Interviewer: What is the target?

Designer: It is a bacterial protein annotated as a putative FMN-binding relative of pyridoxamine 5'-phosphate oxidase, and the sequence may cover just one domain. The binder is a nanobody.

Interviewer: The target sequence is: MDLTDALTWAAKRKHGVLITIRSDGRPQSSDIVYGIRDGLFEISVTNGRAKTANMRRDPRVVLHLTDPATWSYVSFDARAELSESTKRAGDATSDLMVDYYAAVAGEPHPDLGEYRQAMADEGRLLVRLTPTGAVGQVH

The starting nanobody is: QVQLQESGGGLVQAGGSLRLSCAASGNTARIIFMGWYRQAPGKEREFVAGIGVRRTDYADSVKGRFTISRDNAKNTVYLQMNSLKPEDTAVYYCAAESIDESYPYWGQGTQVTVSS

Predicted structure:
């Protein structure tokens, strides 16, 4: 499937199943919310989650999107790159998280200071997934 | 984590009104949408009304009768239910969707019973 066409289809959606590789080699699936910027998927995570640890160890992932209403699906092969965790409101990662919110919500958070502080309190970080291929059927 | 507490349910005669409240606590800065669903006995849970950052949405069956509103200072949404009908009888559940989690948070529900 053409990767540009797959990304155009994916941009109309926000939910998917992320598949990461556990230390024992078994796949782990997680439901996630993504945004897309500059042809990359963006996902908000915390360090305490299994998917985060898996991606730090092995950046190979699959992002699977399903639309049963149209009998459509796309599966992306991708590589993960993780930002630093948000350590304080106003740090570089908090800027990334503000942009992530705007991309997913379609508008900026109404109280950026509150949002930046929440990112720091949870130690949230941004994962960028670089898609390298796509297979699927869209109708 | 987000916790949701519903209140305001009860018994009311057809044509009457009730106002439901849902207060959110915990890390609420990530919430992008709060809404109400309902489930009648033997039926699936269905969407009623919701309020997002700049959008308000209603199920067709309640348009013109129900109004959702939000008090951001209290992290609380309200469902004003007017012109109630027996078919509105259900357990009403509050839901909150975060920007970065696929599954919403749910409250435990509040019963609304509309008698004829």
């Amino acid at each position: 499937m053409d990767l540009t066409d797959a990304l155009t289809w994916a941009a109309k959606r926000k939910h998917g199943v992320l598949i990461t590789i556990r230390s024992d080699g078994r796949p782990q699936s997680s439901d996630i919310v993504y945004g897309i910027r500059d042809g990359l998927f963006e996902i908000s995570v915390t360090n305490g989650r299994a998917k985060t640890a898996n991606m730090r160890r092995d950046p190979r992932v699959v992002l699977h999107l399903t639309d049963p209403a149209t009998w459509s699906y796309v599966s992306f092969d991708a590589r993960a790159e993780l930002s630093e965790s948000t350590k304080r409101a106003g740090d570089a990662t908090s800027d990334l998280m503000v942009d992530y919110y705007a991309a997913v919500a379609g508008e900026p958070h109404p109280d950026l200071g509150e949002y930046r502080q929440a990112m720091a309190d949870e130690g949230r970080l941004l994962v960028r997934l670089t898609p390298t291929g796509a297979v699927g059927q869209v109708h | 984590q987000v916790q949701l507490q519903e209140s305001g349910g009860g018994l009311v005669q057809a044509g009457g009104s009730l106002r439901l409240s849902c207060a959110a606590s915990g890390n609420t800065a990530r919430i992008i949408f709060m809404g109400w669903y309902r489930q009648a006995p033997g039926k699936e849970r269905e969407f009623v009304a919701g309020i997002g950052v700049r959008r308000t949405d209603y199920a067709d069956s309640v348009k013109g009768r129900f109004t959702i509103s939000r008090d951001n200072a209290k992290n609380t949404v309200y469902l004003q239910m007017n012109s109630l009908k027996p078919e509105d009888t259900a357990v009403y559940y509050c839901a909150a969707e975060s920007i970065d989690e696929s599954y919403p948070y749910w409250g435990q529900g509040t019963q609304v019973t509309v008698s004829s």

Where is the site, numbering each chain sequentially?

Designer: It includes the target's helical stretches from Tyr100 to Ala105 and Glu114 to Glu122, the loop between them, and strand residues such as Asp31, Ser44 and Arg124. All structures and binding effects here are predictions from computer models, not measurements.

Interviewer: Each mutant is compared with the parent sequence, the best design up to that point. What does V53G in CDR2 do?

Designer: It is predicted to be tolerated, with no gain, so the parent sequence stays. The binder's Val53 rests against target Glu107, whereas glycine makes no lasting contact, and binder Arg54 also stops packing there. That packing appears dispensable.

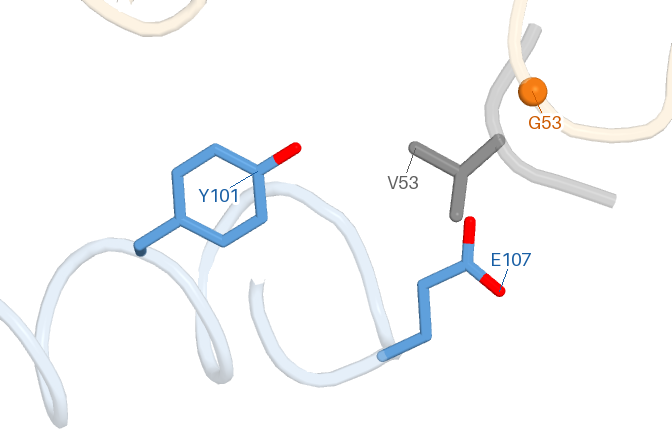
V53G is shown near target Tyr101 and Glu107, with the old side chain in gray, the new in orange and target residues in blue. Only one of the repeated predictions is pictured each time, with dashes for its possible hydrogen bonds; a bond that most other predictions lack is treated as absent in the text.

Interviewer: And I99Y, in CDR3?

Designer: This replacement is predicted to weaken binding greatly and is discarded. The binder's Ile99 nestles among target Tyr100, Tyr101, Val104 and Ala105, a largely hydrophobic patch. The mutant cannot be placed reliably, so its contacts are unknown, but an aromatic ring may be too bulky here.

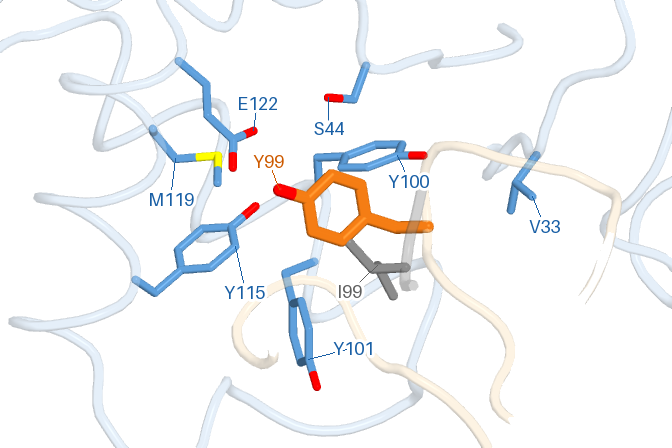
I99Y is shown with surrounding target residues, including Tyr100, Tyr101 and Tyr115.

Interviewer: What about D100E next door?

Designer: The predicted effect is neutral, and it is not kept. The binder's Asp100 hydrogen-bonds to target Ser44 and forms a salt bridge with target Arg124. Glutamate preserves both, though its packing shifts from target Ser44 and Tyr100 to Arg124. Either acid seems able to serve these polar partners.

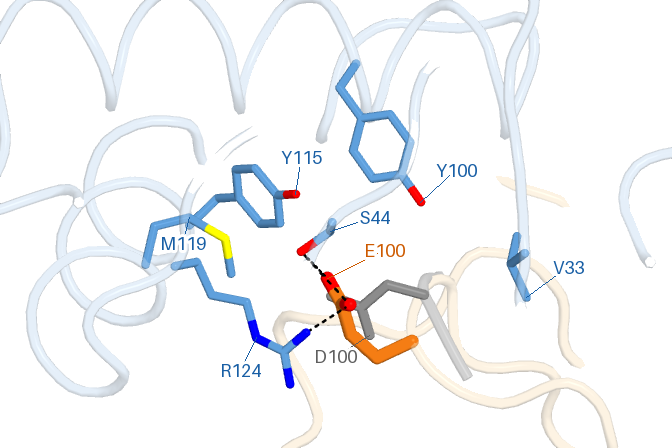
D100E is shown with target residues including Ser44, Tyr100 and Arg124.

Interviewer: How does I31F in CDR1 fare?

Designer: Predicted binding is about the same, so isoleucine stays. Both side chains only graze target Tyr101, which suggests the larger ring finds little extra surface to cover.

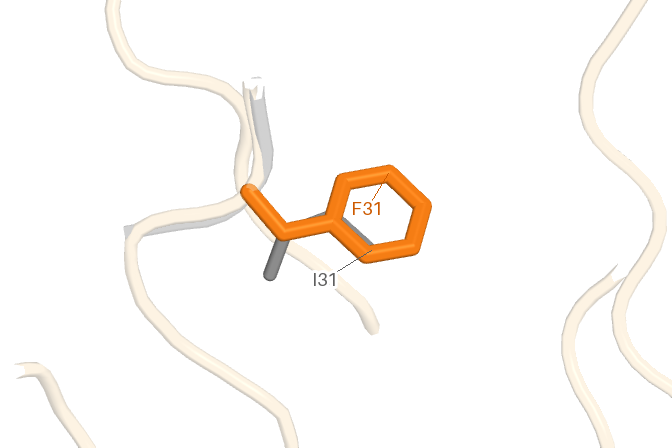
I31F is shown with no target residue near enough to be drawn.

Interviewer: What happens with I32S?

Designer: It outperforms in silico and becomes the parent sequence. Serine lies against target Tyr101, as isoleucine does. Meanwhile, binder Asn27 loses its hydrogen bond to target Glu122, and binder Glu101 its salt bridge to target Arg124. A smaller side chain may fit more comfortably, but the contacts do not explain the gain.

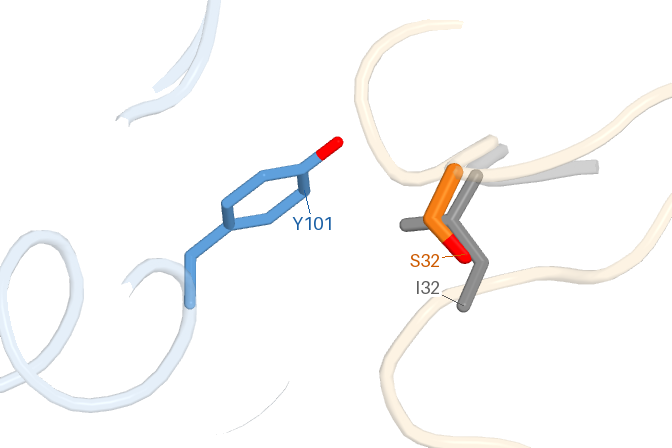
I32S is shown beside target Tyr101.

Interviewer: And N27T, also in CDR1?

Designer: That mutant is expected to be a weaker binder and is dropped. The binder's Asn27 now only brushes target Glu122, and threonine does the same, leaving no evident cause at the interface.

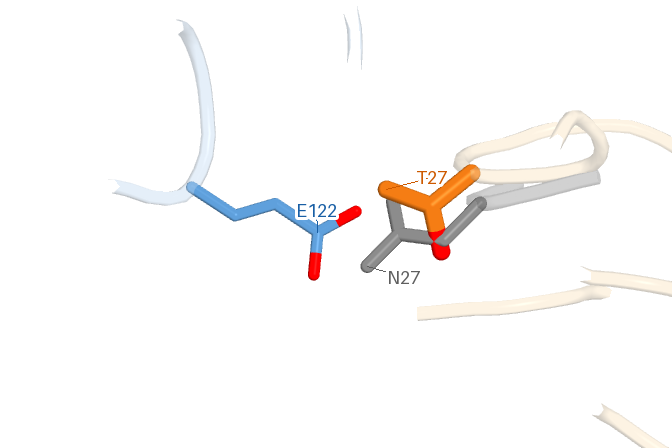
N27T is shown beside target Glu122.

Interviewer: What does I99R+D100E do?

Designer: The pair is predicted to be highly damaging, and neither replacement is kept. No dependable binding geometry emerges. In the parent sequence, Ile99 covers the target's hydrophobic patch while Asp100 engages target Ser44 and Arg124. Since D100E alone is tolerated in the starting design, suspicion falls on the long, charged arginine, though I99R is not tested separately.

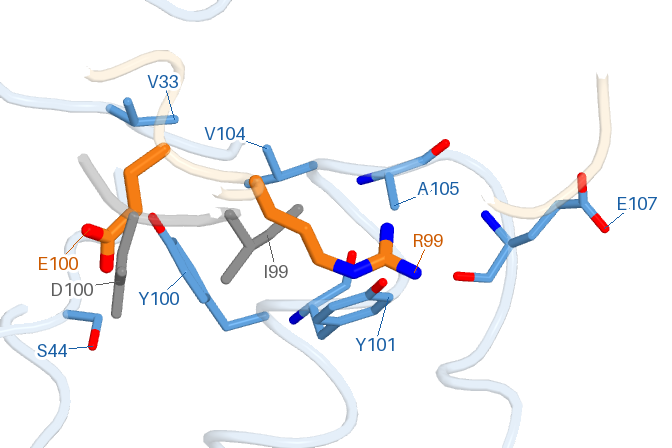
I99R+D100E is overlaid on the parent sequence's pose, near target residues including Ser44, Tyr100, Tyr101 and Val104.

Interviewer: How about E101R in CDR3?

Designer: The predicted effect is strongly negative, so glutamate remains. The binder's Glu101 only skims target Val33, and arginine skims His15 as well. The losses lie elsewhere: binder Asp100 leaves target Ser44, and binder Ala29 stops packing against target Glu114. Reversing the charge in the vicinity of target Arg124 may unsettle the loop.

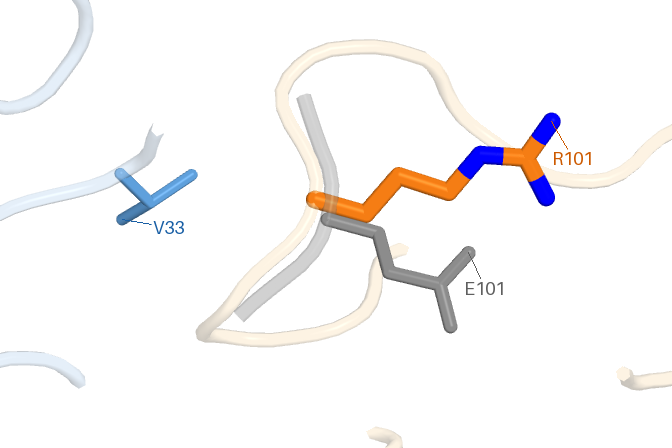
E101R is shown near target Val33.

Interviewer: What comes of Y103T, further along that loop?

Designer: It is predicted to be tolerated, without displacing the parent sequence. The binder's Tyr103 lies against target Asp31 and hydrogen-bonds to it, while threonine holds no consistent contact. Binder Ser102 also loses a hydrogen bond to the backbone of target Ile32. These interactions apparently contribute little.

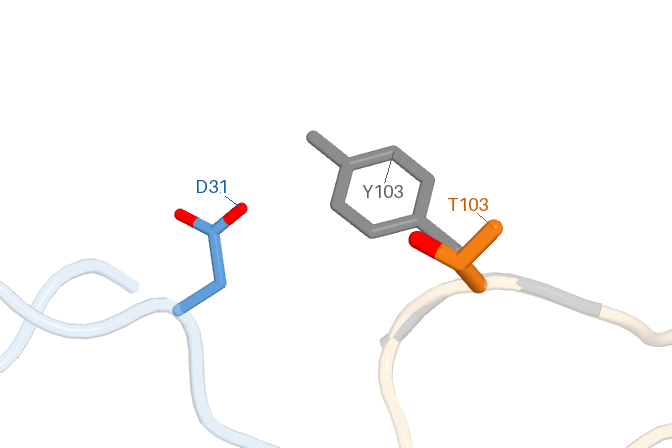
Y103T is shown near target Asp31.

Interviewer: And Y103R?

Designer: Predicted binding again hardly changes, and tyrosine stays. Arginine could in principle pair with target Asp31, but it makes no stable contact, and the same hydrogen bond from binder Ser102 disappears. A nearby opposite charge does not guarantee a salt bridge.

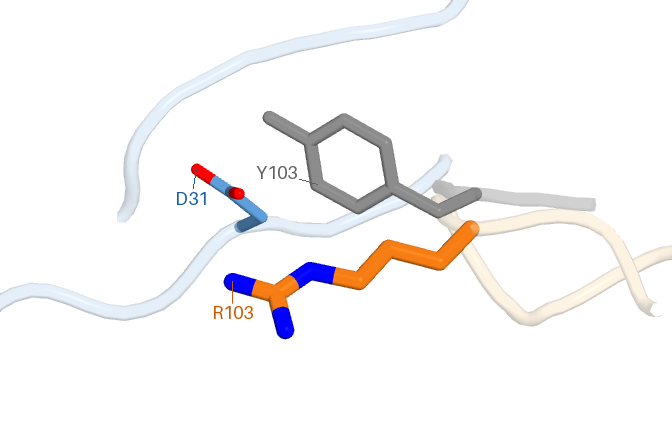
Y103R is shown near target Asp31.

Interviewer: What does R30L in CDR1 do?

Designer: It underperforms badly in silico and is set aside. The binder's Arg30 lies along target Met119, Glu122 and Arg124, forming a salt bridge with Glu122 despite the like charge of Arg124. Leucine touches target Ala118 and Glu122 but cannot form that bridge. Neighboring contacts shift too, including the loss of binder Ser32's packing on target Tyr101. Arginine's reach and charge probably both matter.

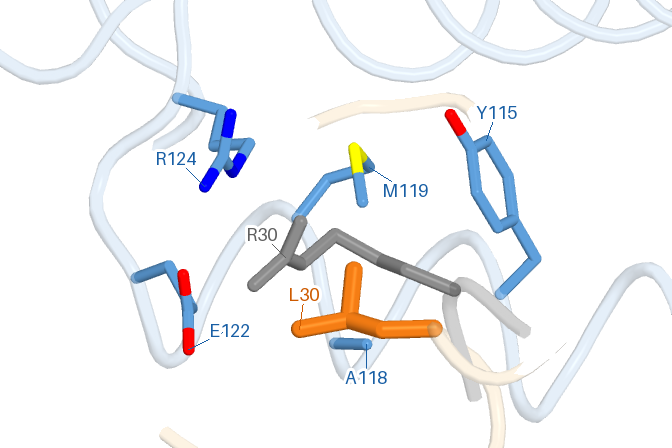
R30L is shown with target Tyr115, Ala118, Met119, Glu122 and Arg124.

Interviewer: What about I99V?

Designer: This replacement is predicted to strengthen binding, and it joins I32S in the parent sequence. Valine keeps the packing against target Tyr100, Tyr101 and Val104, gives up Ala105, and gains a backbone hydrogen bond to Tyr100. Binder Ser32 now reaches target Ala105, although binder Asp100 loses target Ser44. Given the tyrosine and arginine mutants, I infer that this patch suits a compact hydrophobic side chain.

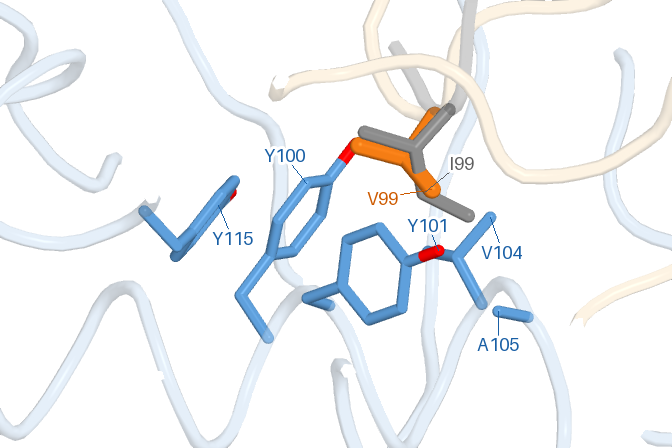
I99V is shown with target Tyr100, Tyr101, Val104, Ala105 and Tyr115.

Interviewer: How does N27R+G52V, spanning CDR1 and CDR2, fare?

Designer: The combination is predicted to be advantageous, and both replacements are carried forward. Where the binder's Asn27 hardly meets target Glu122, arginine packs against it and forms a salt bridge. Binder Gly52 only grazes target Glu107, whereas valine settles against target Ala105, which binder Ser32 vacates. Binder Asp100 also regains target Ser44, and framework Asn72 takes over from binder Val53 at target Pro110. Added charge pairing and hydrophobic contact are both plausible contributors, but neither replacement can be credited alone.

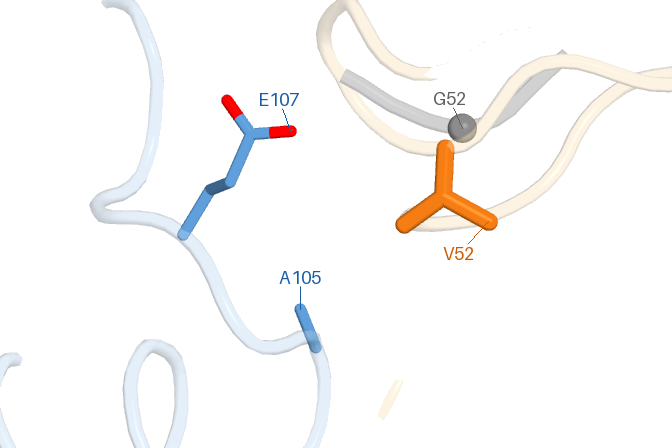
The G52V replacement is shown with target Ala105 and Glu107.

Interviewer: And S32V?

Designer: Its predicted effect is negligible, so serine stays. Valine retains the contact with target Tyr101 and adds Ala105, but binder Val52 loses Ala105 and binder Asn72 loses target Pro110. This looks like an even trade, and it suggests that serine's hydroxyl is not essential.

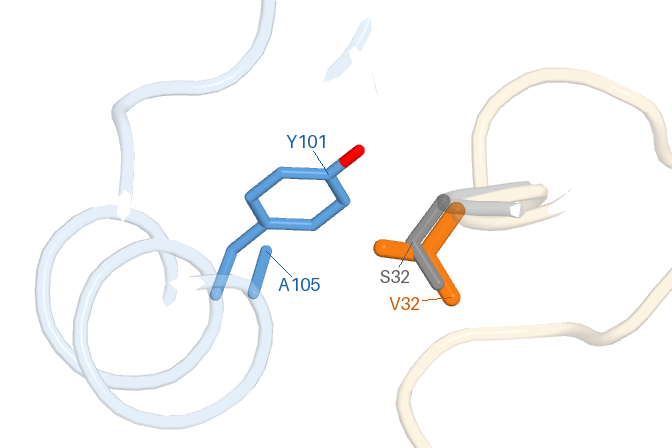
S32V is shown with target Tyr101 and Ala105.

Interviewer: What happens with D100R?

Designer: The mutant is expected to be a much weaker binder and is not adopted. It has no trustworthy modelled pose. Arginine removes the acid that pairs with target Ser44 and Arg124, and would bring positive charges together. With glutamate tolerated, negative charge seems to matter more here than exact length.

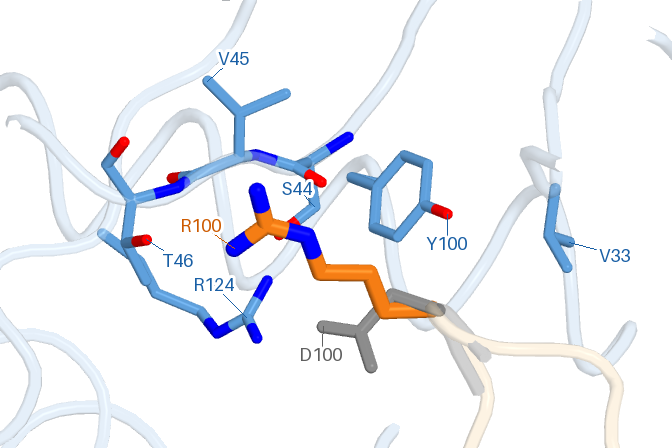
D100R is overlaid on the parent sequence's pose, near target residues including Ser44, Tyr100 and Arg124.

Interviewer: What about R30G?

Designer: It is predicted to weaken binding, so arginine remains. Glycine gives up the salt bridge to target Glu122 and the packing along Met119 and Arg124, only brushing target Tyr101 and Tyr115. Binder Asp100 also loses its salt bridge to target Arg124. As with leucine, removing Arg30 appears to disturb neighboring interactions too.

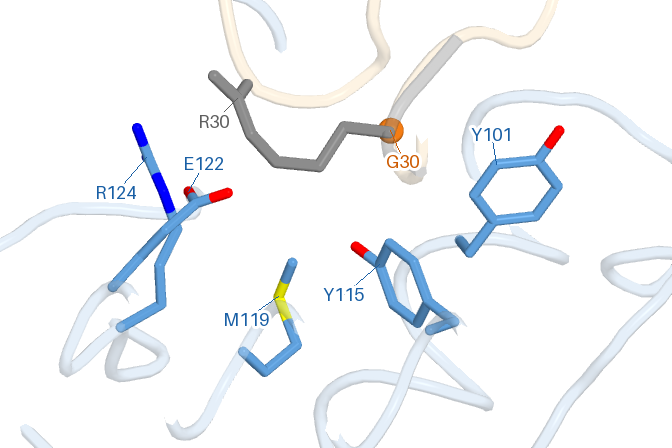
R30G is shown with target Tyr101, Tyr115, Met119, Glu122 and Arg124.

Interviewer: And S102P+Y103N in CDR3?

Designer: Together they leave predicted binding essentially unchanged, and neither is kept. The binder's Ser102 lightly touches target His15, Asp31, Ile32 and Val33, and proline packs more closely against the last three. Asparagine loses the hydrogen bond and packing that binder Tyr103 makes with target Asp31. The effects may cancel, or both may be small.

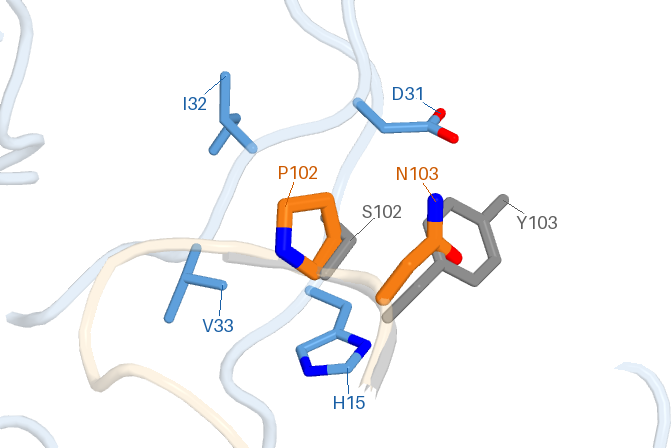
S102P+Y103N is shown with target His15, Asp31, Ile32 and Val33.

Interviewer: Which design is best overall?

Designer: It is N27R+I32S+G52V+I99V, which has a confidently modelled interface and is expected to be a much stronger binder than the starting nanobody.

Its sequence is: QVQLQESGGGLVQAGGSLRLSCAASGRTARISFMGWYRQAPGKEREFVAGIVVRRTDYADSVKGRFTISRDNAKNTVYLQMNSLKPEDTAVYYCAAESVDESYPYWGQGTQVTVSS

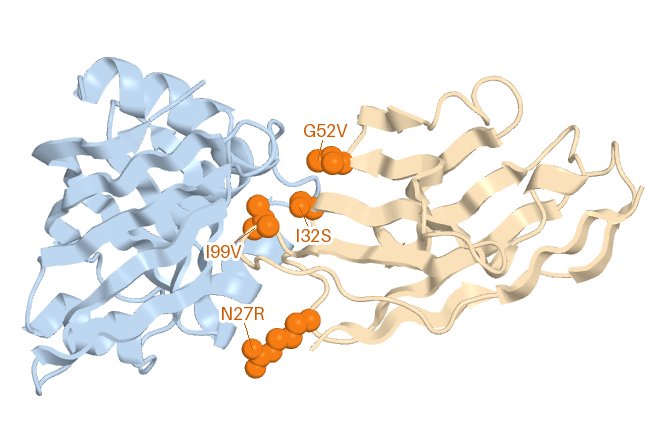
The final complex is shown with the target in pale blue, the binder in pale orange and side chains that differ from the start as orange spheres.

Interviewer: What does this target want from a binder?

Designer: The predictions favor compact hydrophobic packing supported by matched charges. Binder position 99 does best with valine, against target Tyr101 and Val104. Position 100 wants an acid for target Ser44 and Arg124, and position 30 wants arginine for target Glu122. Serine or valine suits position 32, beside target Tyr101. Arg27 and Val52, which meet target Glu122 and Ala105, are favored as a pair.

Binder Arg54 and Arg55 also form modelled salt bridges with target Glu107, though no mutant tests them. Binder positions 31, 53, 102 and 103 accept the replacements tried, with no predicted gain. The predictions argue against bulk at binder position 99, arginine at 100 or 101, threonine at 27, and giving up Arg30.